The surface this antibody Fv covers on its target, a glutaredoxin from Actinomycetes, runs across several β-strands and onto the neighbouring helices and loops. It mixes charged and polar side chains with hydrophobic ones and stretches of accessible backbone. All structures and outcomes here are computed predictions, not experimental measurements.

Target sequence: MDHQVLLLTRAGCGLCATAAATLDALAAELGMRWESVDVDIAAEGGQPALRAEYGDRLPVVLLDGVEHSYWEVDEAQLRKDLS

Starting binder: VH: EVQLVESGGGLVQPGGSLRLSCAASGFTISSYTMNWVRQAPGKGLEWVGEIKNKIQSGTTHYAESVKGRFTISRDDSKNSLYLQMNSLKTEDTAVYYCARAEAIVDERNGLSITLDPWGQGTTVTVSS VL: DIVMTQTPLSLSVTPGQPASISCKSSQSLDLGKDLTYLNWVLQKPGQSPQRLIYEASKLDSGVPDRFSGSGSGTDFTLKISRVEAEDVGVYYCMQTKSYITFGQGTKLEIK

Predicted complex (target, then binder):
């Protein structure tokens, strides 16, 4: 798979844990990789853009830098878009 | 101020075991993928493996040359990363570095991955 | 695995002269239109590796502007416009698109 799947998260976020579990299952099934970024830590490190854009609706899934879903993983659409 | 310090290197015989530690200061490792990279004497850099952050369940991945013999772990409460090396071979002789994976966000909300910082390294010598 | 190939493996340069190092990957390191997973790492004599360039062309903080990186896809170049004594060391390209792999390294020496 030649795609970037990124989960934007925040500490203490229960929906983020659920989204991560879904992405783990997809990664195992499809052989895809994914990354996570805590938007508060990124902002504290001088990179506030993700928090500014997405911080009001975490978790957010970005596919190739473009918002794919928020609050949950759109699993059906993600499978389609990764193929 | 952000710093990684490796320790635990030494001399060990082939077939032996050794455990390396990497202590982080100035940042909290719990949110970062952490990596081990090694460098044999007079040779180039070779990635050893990674351990993902907490949200990614601390999942590990390894270079083929060390799979089944090395285990990466983390203790986020101690802000520390570990490398357990078993069934050591002479070709495992190297300086071992830990390094933090950092996600760099650009203006277009794109993300690149890099390594920063690197530790100062700890030397492992596997010799009969 | 993505294989990274550097040329030359060794480079001897008179101070003040330019240097150029090529890095080729076995697969594209691009993602979309603007993301590139190519890094350059410098290891000075007796030191640990340190980040030099990320995203093919972005200089790390404190890196002099005589350094530049360019390229996309599978072909990348590191240039030093005027080599200084402090630039000696081994330069590695490093991809981060699929795990991590390094080029063989290019040793830069002063003539």
């Amino acid at each position: 798979m030649d795609h970037q799947v990124l989960l934007l998260t925040r500490a203490g976020c229960g929906l983020c844990a659920t989204a991560a579990a879904t992405l783990d299952a997809l990664a195992a099934e499809l052989g895809m990789r994914w990354e996570s970024v805590d938007v508060d830590i990124a902002a504290e490190g001088g990179q506030p853009a993700l928090r500014a854009e997405y911080g009001d609706r975490l978790p957010v899934v970005l596919l190739d830098g473009v918002e794919h879903s928020y609050w949950e993983v759109d699993e059906a659409q993600l499978r389609k878009d990764l193929s | 101020e952000v710093q990684l310090v490796e320790s635990g290197g030494g001399l060990v015989q082939p077939g032996g075991s050794l455990r390396l530690s990497c202590a982080a200061s100035g940042f909290t490792i719990s949110s970062y993928t952490m990596n081990w990279v090694r460098q044999a004497p007079g040779k180039g850099l070779e990635w050893v493996g990674e351990i993902k952050n907490k949200i990614q369940s601390g999942t590990t991945h390894y270079a083929e040359s060390v799979k089944g013999r090395f285990t990466i772990s983390r203790d986020d409460s101690k802000n520390s990363l570990y490398l357990q090396m078993n069934s050591l071979k002479t070709e495992d002789t190297a300086v071992y570095y830990c390094a933090r994976a950092e996600a760099i966000v650009d203006e277009r909300n794109g993300l690149s991955i890099t390594l920063d910082p690197w530790g100062q390294g700890t030397t492992v010598t596997v010799s009969s | 695995d993505i294989v990274m190939t550097q040329t030359p493996l060794s480079l001897s340069v008179t101070p003040g002269q330019p240097a150029s190092i090529s890095c080729k990957s076995s697969q594209s390191l691009d993602l979309g239109k603007d993301l590139t997973y190519l890094n350059w790492v410098l290891q000075k004599p007796g030191q640990s590796p340190q980040r030099l360039i990320y995203e093919a062309s972005k200089l790390d903080s404190g890196v002099p502007d005589r350094f530049s990186g360019s390229g996309s896809g599978t072909d990348f170049t590191l240039k030093i416009s005027r080599v200084e004594a402090e630039d000696v060391g081994v330069y590695y390209c490093m991809q981060t698109k699929s795990y991590i792999t390094f080029g063989q390294g290019t040793k830069l020496e002063i003539k």

Binder residues carry HC for heavy chain or LC for light chain, and residues without a prefix belong to the target. Numbering is sequential along each chain rather than by an antibody scheme. Each mutant is compared with the parent, the best design up to that point.

## HC Ser31→Lys

Can anyone tell me whether HC Ser31→Lys, in CDR-H1, improves affinity for the target?

Result: No, predicted affinity is steady. Serine only grazes Asp38 and Ile41. The longer lysine rests against Ile41 but makes no salt bridge with Asp38, while HC Leu111 picks up contact with Glu35. The added contact brings no evident benefit, and the parent stays.

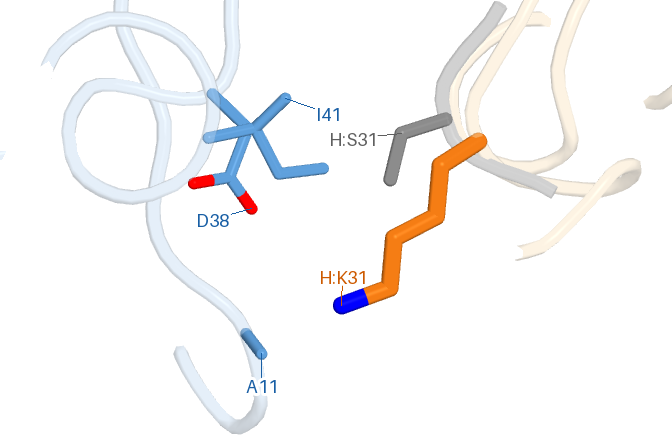
HC Ser31→Lys beside Asp38 and Ile41, with the old side chain in gray, the new one in orange and target residues in blue. Throughout, dashed lines are the polar contacts of just the one model drawn; the text goes by what most predictions agree on, which may be fewer bonds.

## HC Lys52→Trp

Does HC Lys52→Trp, in CDR-H2, make this a better binder?

Result: No, a worse one, by prediction. Lysine forms a salt bridge with Glu35, although it sits near the like-charged Arg33. Tryptophan lies against Arg33 and gives up the bridge. HC Gln56 also loses contact with Glu35, and LC Lys97 its backbone hydrogen bond to Arg33. The charge pair seems worth more than the packing gained here and elsewhere, so lysine stays.

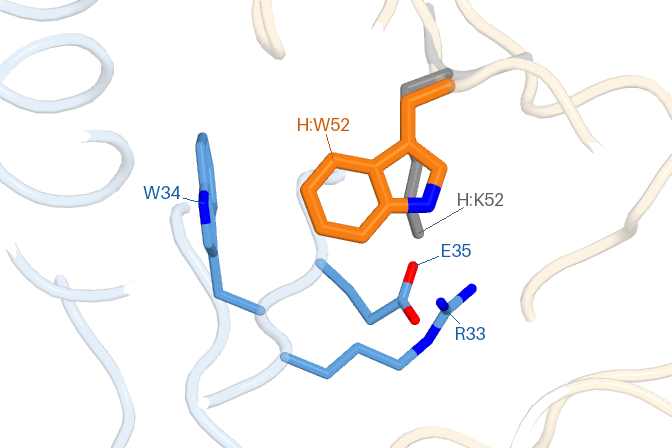
HC Lys52→Trp with target residues Arg33, Trp34 and Glu35.

## HC Ile55→Phe

So if I introduce HC Ile55→Phe in CDR-H2, does binding go down?

Result: Yes, predicted binding drops. Isoleucine sits against Cys16 and Ala20 on a target helix. Phenylalanine keeps both and reaches Thr9 too, so the contacts alone do not explain the loss. Perhaps the large, flat ring fits this spot less comfortably than a branched aliphatic chain. We keep isoleucine.

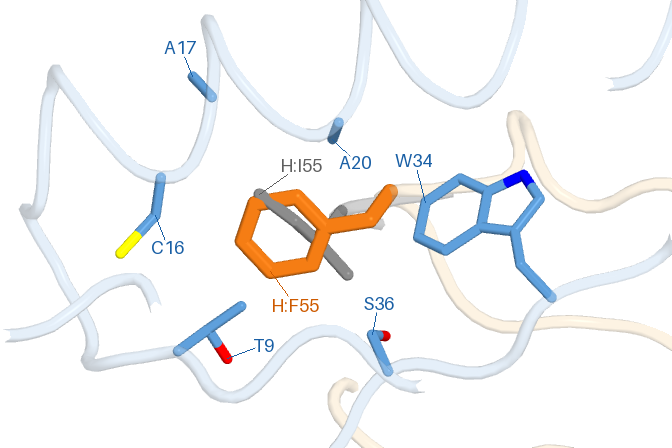
HC Ile55→Phe among target residues including Thr9, Cys16 and Ala20.

## HC Tyr32→Asn

How would you rate HC Tyr32→Asn for affinity: positive, negative or null?

Result: Null, most likely, as modelled. This CDR-H1 tyrosine leans on Ile41, whereas asparagine finds no lasting partner. The backbone hydrogen bond from LC Lys97 to Arg33 also disappears. Neither contact appears to contribute much, and the parent is unchanged.

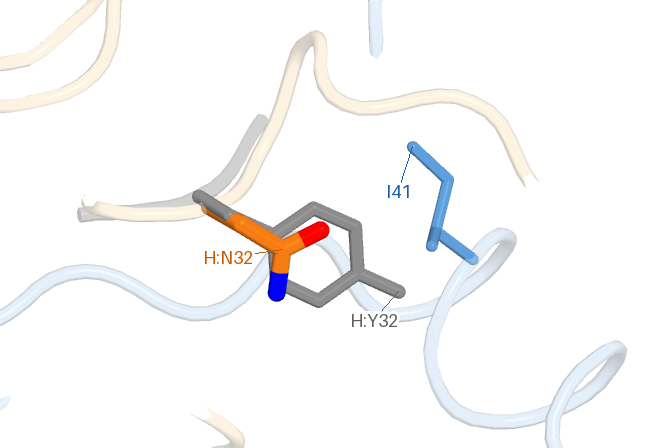
HC Tyr32→Asn next to the target's Ile41.

## LC Leu31→Phe

What would you expect if LC Leu31→Phe were applied to CDR-L1?

Result: Expect stronger binding, probably. Both side chains lie against His3, Gln4 and Asp64, but an aromatic ring may cover this polar patch more fully. Elsewhere, HC Gln56 gains hydrogen bonds to the backbone and side chain of Ser36, and HC Asn109 meets Leu62, so part of the benefit may be indirect. This mutant becomes the parent.

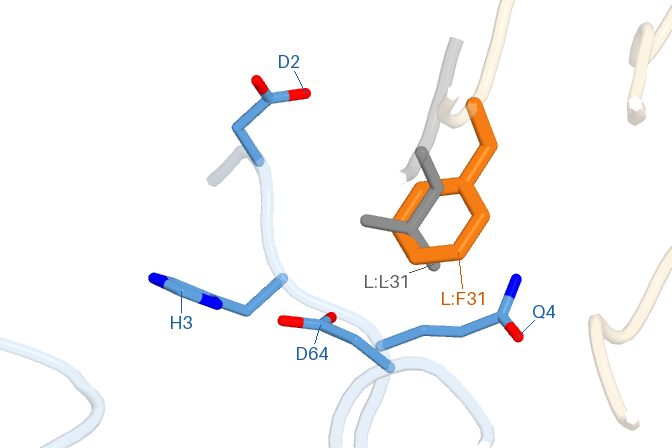
LC Leu31→Phe with Asp2, His3, Gln4 and Asp64 of the target.

## HC Ile55→Ser

How does HC Ile55→Ser change binding?

Result: It erodes predicted binding. Serine gives up isoleucine's packing against Cys16 and Ala20 and merely brushes Thr9, Ala20, Trp34 and Ser36. HC Gln56 loses its new hydrogen bonds to Ser36 as well. Since phenylalanine also fares worse, this CDR-H2 position seems to need a hydrophobic side chain of moderate size. Isoleucine remains.

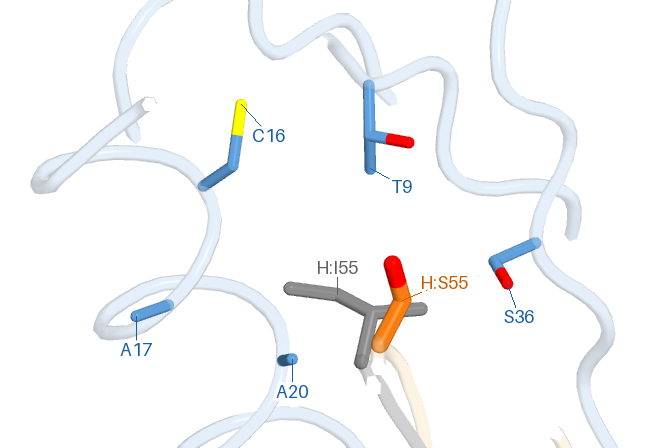
HC Ile55→Ser near Thr9, Cys16, Ala20 and Ser36.

## LC Tyr37→Ser

Could you tell me whether LC Tyr37→Ser, in CDR-L1, improves affinity?

Result: No, computed affinity is steady. Tyrosine hydrogen-bonds to Gln4, while the much shorter serine has no stable contact. Some other contacts slip, including that of LC Phe31 with Asp64, and LC Lys97 gains packing against Asp2. A hydrogen bond can be worth little when water can replace it, which may be the case here. The parent stands.

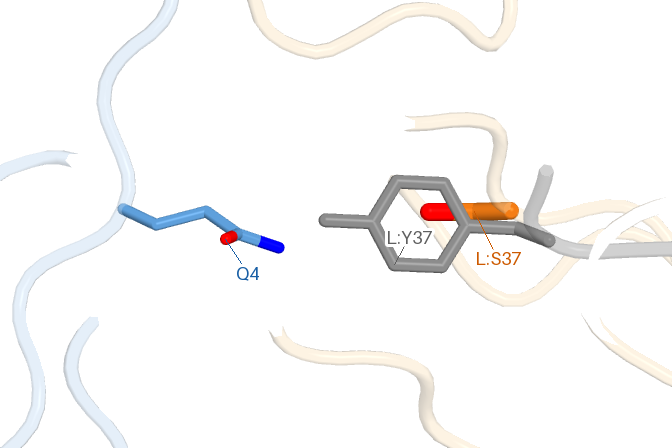
LC Tyr37→Ser beside the target's Gln4.

## HC Ser57→His

Does HC Ser57→His, in CDR-H2, give us a better binder?

Result: No, it is predicted to be no different. Serine hydrogen-bonds to Asp24, and histidine preserves that bond while adding contact with Ala20. Either polar side chain can apparently serve the carboxylate, and the extra bulk earns nothing clear. Serine is retained.

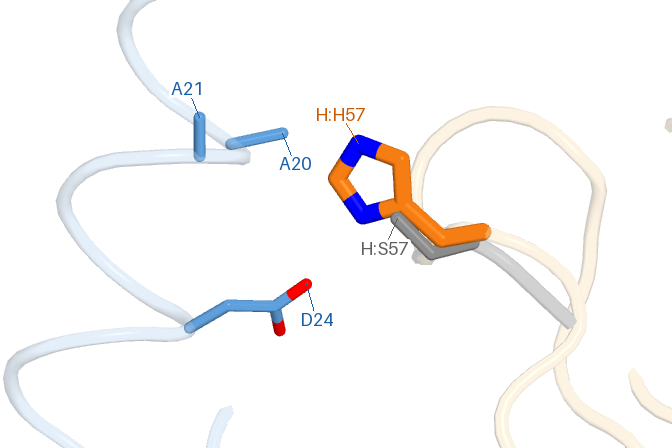
HC Ser57→His with Ala20, Ala21 and Asp24.

## HC Leu111→Gln

So if I put HC Leu111→Gln into CDR-H3, does binding go down?

Result: Yes, predicted binding drops sharply. Leucine nestles against Gln4, Leu6 and Glu35 on the target's strands. Glutamine keeps the backbone hydrogen bond to Gln4 but packs only against Glu35. The loop's other contacts shift too: HC Asn109 lets go of Tyr54 and loses packing with Leu62 and Gly65, while HC Val105 meets Leu6 and HC Glu107 meets Tyr54. A polar amide is probably costly in this partly hydrophobic site and may unsettle the loop. Leucine stays.

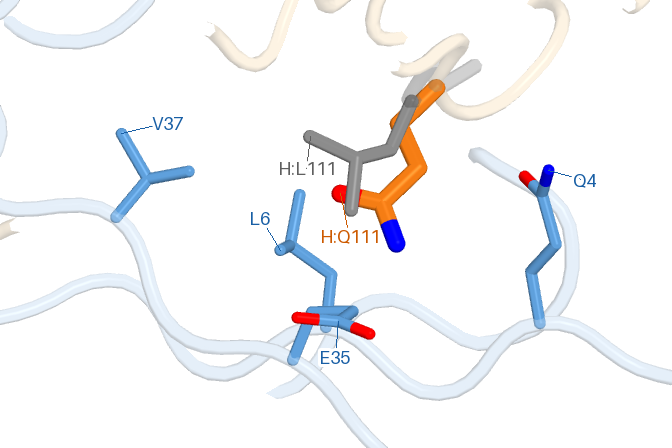
HC Leu111→Gln among Gln4, Leu6, Glu35 and Val37.

## HC Asn109→His

Is HC Asn109→His, also in CDR-H3, positive, negative or null for affinity?

Result: Null, most likely, by prediction. In the parent, asparagine hydrogen-bonds to Tyr54 and the Gly65 backbone, and lies against Leu62 and Gly65. Histidine retains only the packing with Gly65. Those lost interactions seem dispensable, which suggests that the previous mutant suffers mainly from replacing the leucine itself. The parent is kept.

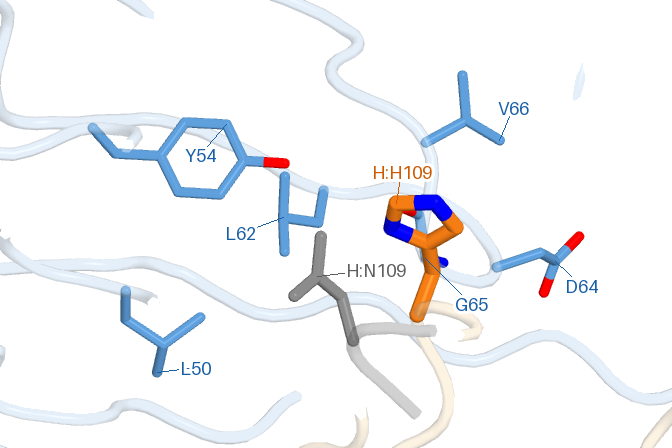
HC Asn109→His with target residues including Tyr54, Leu62 and Gly65.

## HC Gly110→Leu

What would you expect from HC Gly110→Leu, one step along CDR-H3?

Result: Expect tighter binding, probably. Glycine, with no side chain, hardly reaches Gln4. Leucine settles against Asp64, and LC Phe31 extends its contact to Asp2, although HC Leu111 loses touch with Leu6. The new side chain plausibly fills unused space, since even an aspartate offers some carbon surface to pack against. This mutant, which also carries LC Phe31, is the new parent.

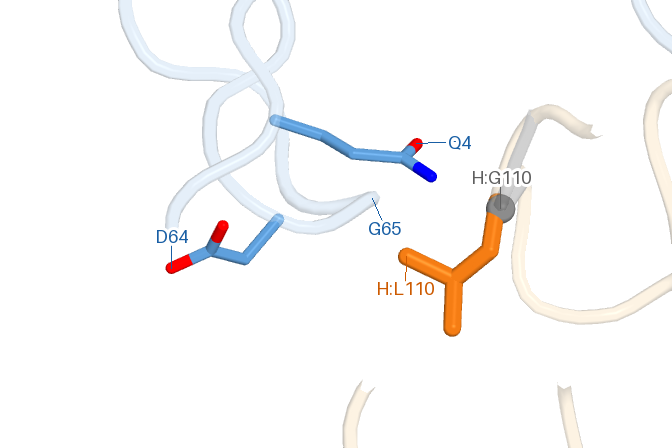
HC Gly110→Leu near Gln4, Asp64 and Gly65.

## HC Ala103→Gln

Who can tell me whether HC Ala103→Gln, in CDR-H3, improves affinity?

Result: Yes, predicted affinity improves. Alanine engages the target through a backbone hydrogen bond to Gln47. Glutamine keeps it and adds a side-chain hydrogen bond to the backbone of Ser36, while HC Leu111 regains Leu6. The amide seems to have the reach to satisfy a backbone group on the target's strand. The substitution joins the parent.

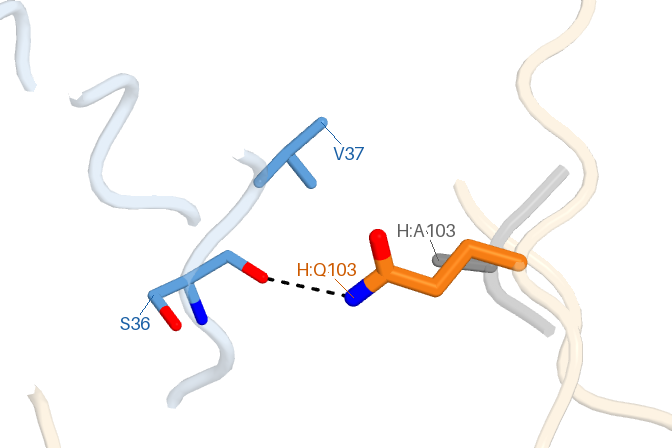
HC Ala103→Gln beside Ser36 and Val37.

## HC Arg108→Tyr

Does HC Arg108→Tyr make the binder any better?

Result: No, modelled binding is about the same. Arginine and tyrosine alike only skim Gly65 from this CDR-H3 position, so the ring has little to work with. HC Leu111 adds contact with Val37 without evident effect, and we stay with the parent.

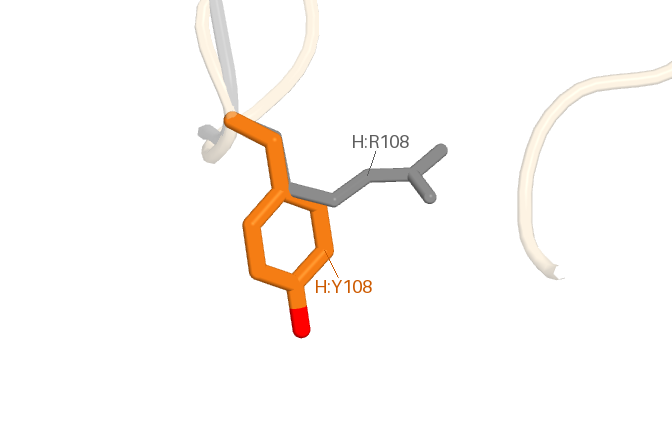
HC Arg108→Tyr, with no target residue near enough to be drawn.

## LC Lys58→Asn

If I now introduce LC Lys58→Asn in CDR-L2, does binding go down?

Result: No, it is predicted to hold steady. Neither residue makes lasting contact with the target, so removing the positive charge breaks no salt bridge across the interface. The substitution is not carried forward.

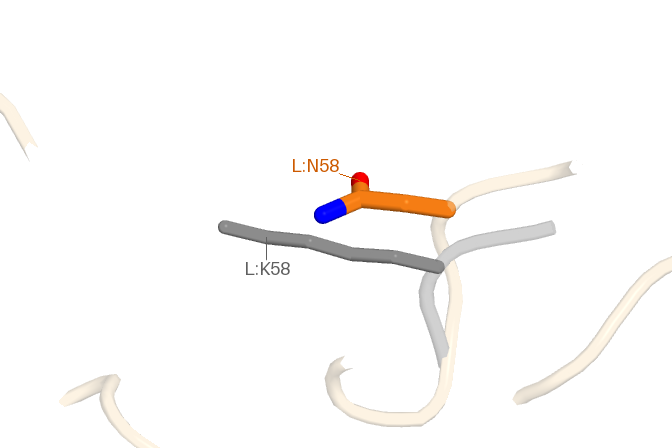
LC Lys58→Asn, with no target residue within drawing range.

## HC Gly58→Tyr

Would you rate HC Gly58→Tyr, in CDR-H2, as positive, negative or null?

Result: Null, most likely, for computed affinity. Neither glycine nor tyrosine engages the target consistently, though nearby HC Ile55 gains contact with Ala17. Compare HC Gly110→Leu: replacing a glycine seems to pay when the new side chain reaches the target. Here glycine stays.

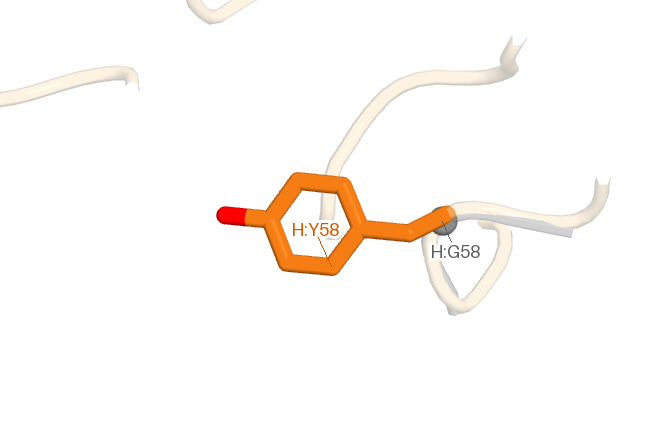
HC Gly58→Tyr, with no target residue close enough to appear.

## HC Ile29→Phe

What would you expect if we applied HC Ile29→Phe to CDR-H1?

Result: Expect roughly unchanged binding. This position has no persistent target contact before or after. Its neighbour HC Thr28 comes to rest against Ile41, but as with the earlier CDR-H1 mutants, contact there seems to count for little. The parent carries on.

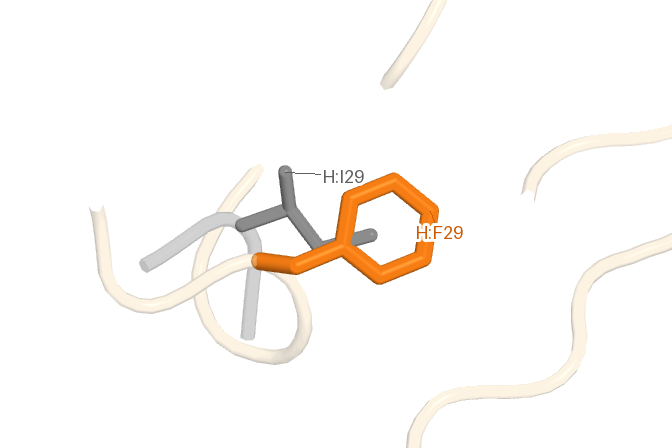
HC Ile29→Phe, too far from the target for any of its residues to be shown.

## HC Arg108→Leu

Briefly, how does HC Arg108→Leu change binding?

Result: It leaves predicted binding as is. Leucine makes the same glancing contact with Gly65 as arginine, and HC Leu111 again picks up Val37. A hydrophobic side chain presumably gains little where it has so little surface to bury. Arginine remains.

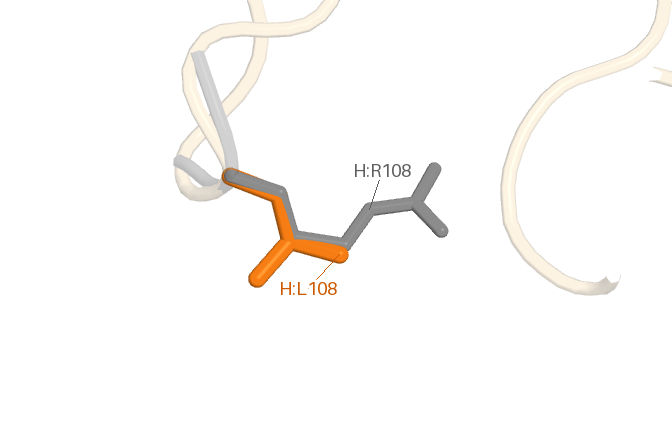
HC Arg108→Leu, with no target residue close enough to show.

## HC Arg108→Gln

Would someone tell me whether HC Arg108→Gln improves affinity?

Result: No, modelled affinity is steady. Glutamine, like arginine, scarcely meets Gly65. Charged, aromatic, aliphatic and neutral polar side chains all fare alike here, which suggests a position at the margin of the interface. The parent is unchanged.

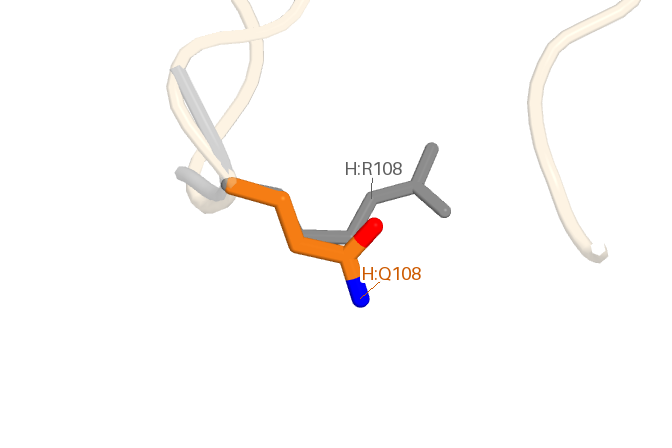
HC Arg108→Gln, with no target residue near enough to include.

## What this target wants

The best design overall is LC Leu31→Phe/HC Gly110→Leu/HC Ala103→Gln. It is predicted to be a far better binder than the start, and its interface is modelled with confidence.

Final binder: VH: EVQLVESGGGLVQPGGSLRLSCAASGFTISSYTMNWVRQAPGKGLEWVGEIKNKIQSGTTHYAESVKGRFTISRDDSKNSLYLQMNSLKTEDTAVYYCARAEQIVDERNLLSITLDPWGQGTTVTVSS VL: DIVMTQTPLSLSVTPGQPASISCKSSQSLDFGKDLTYLNWVLQKPGQSPQRLIYEASKLDSGVPDRFSGSGSGTDFTLKISRVEAEDVGVYYCMQTKSYITFGQGTKLEIK

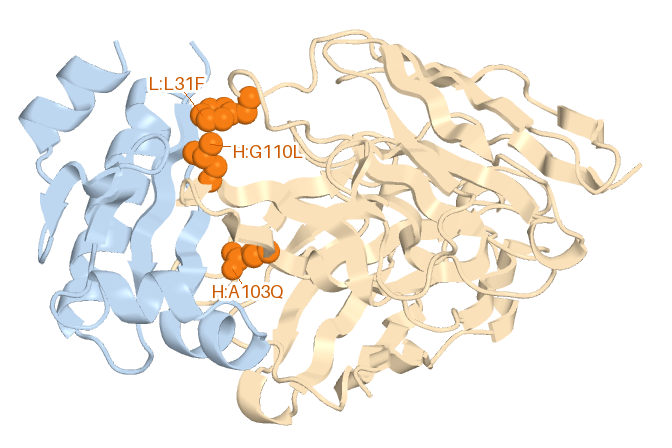
The whole final complex, with the target in pale blue, the binder in pale orange and the side chains that differ from the start as orange spheres.

The predictions favor an interface built on well-fitted hydrophobic side chains. The clearest case is HC Leu111, over Leu6 and Glu35 on the target's strands. HC Ile55 supplies a medium-sized aliphatic group by the helix at Cys16, while an aromatic ring at LC position 31 and a leucine at HC position 110 together cover the patch formed by Asp2, His3, Gln4 and Asp64.

Among polar interactions, they favor a positive charge at HC position 52 to pair with Glu35, and a glutamine at HC position 103 to reach the Ser36 backbone. The side-chain contacts of HC Tyr32, HC Asn109 and LC Tyr37 appear individually dispensable, and HC position 57 accepts serine or histidine opposite Asp24.

Above all, the predictions argue against a polar replacement such as glutamine for HC Leu111. They also disfavor a small polar or bulky aromatic residue at HC position 55, and trading the HC Lys52 salt bridge for aromatic bulk. Where neither the old nor the new side chain really reaches the target, expect little change in binding.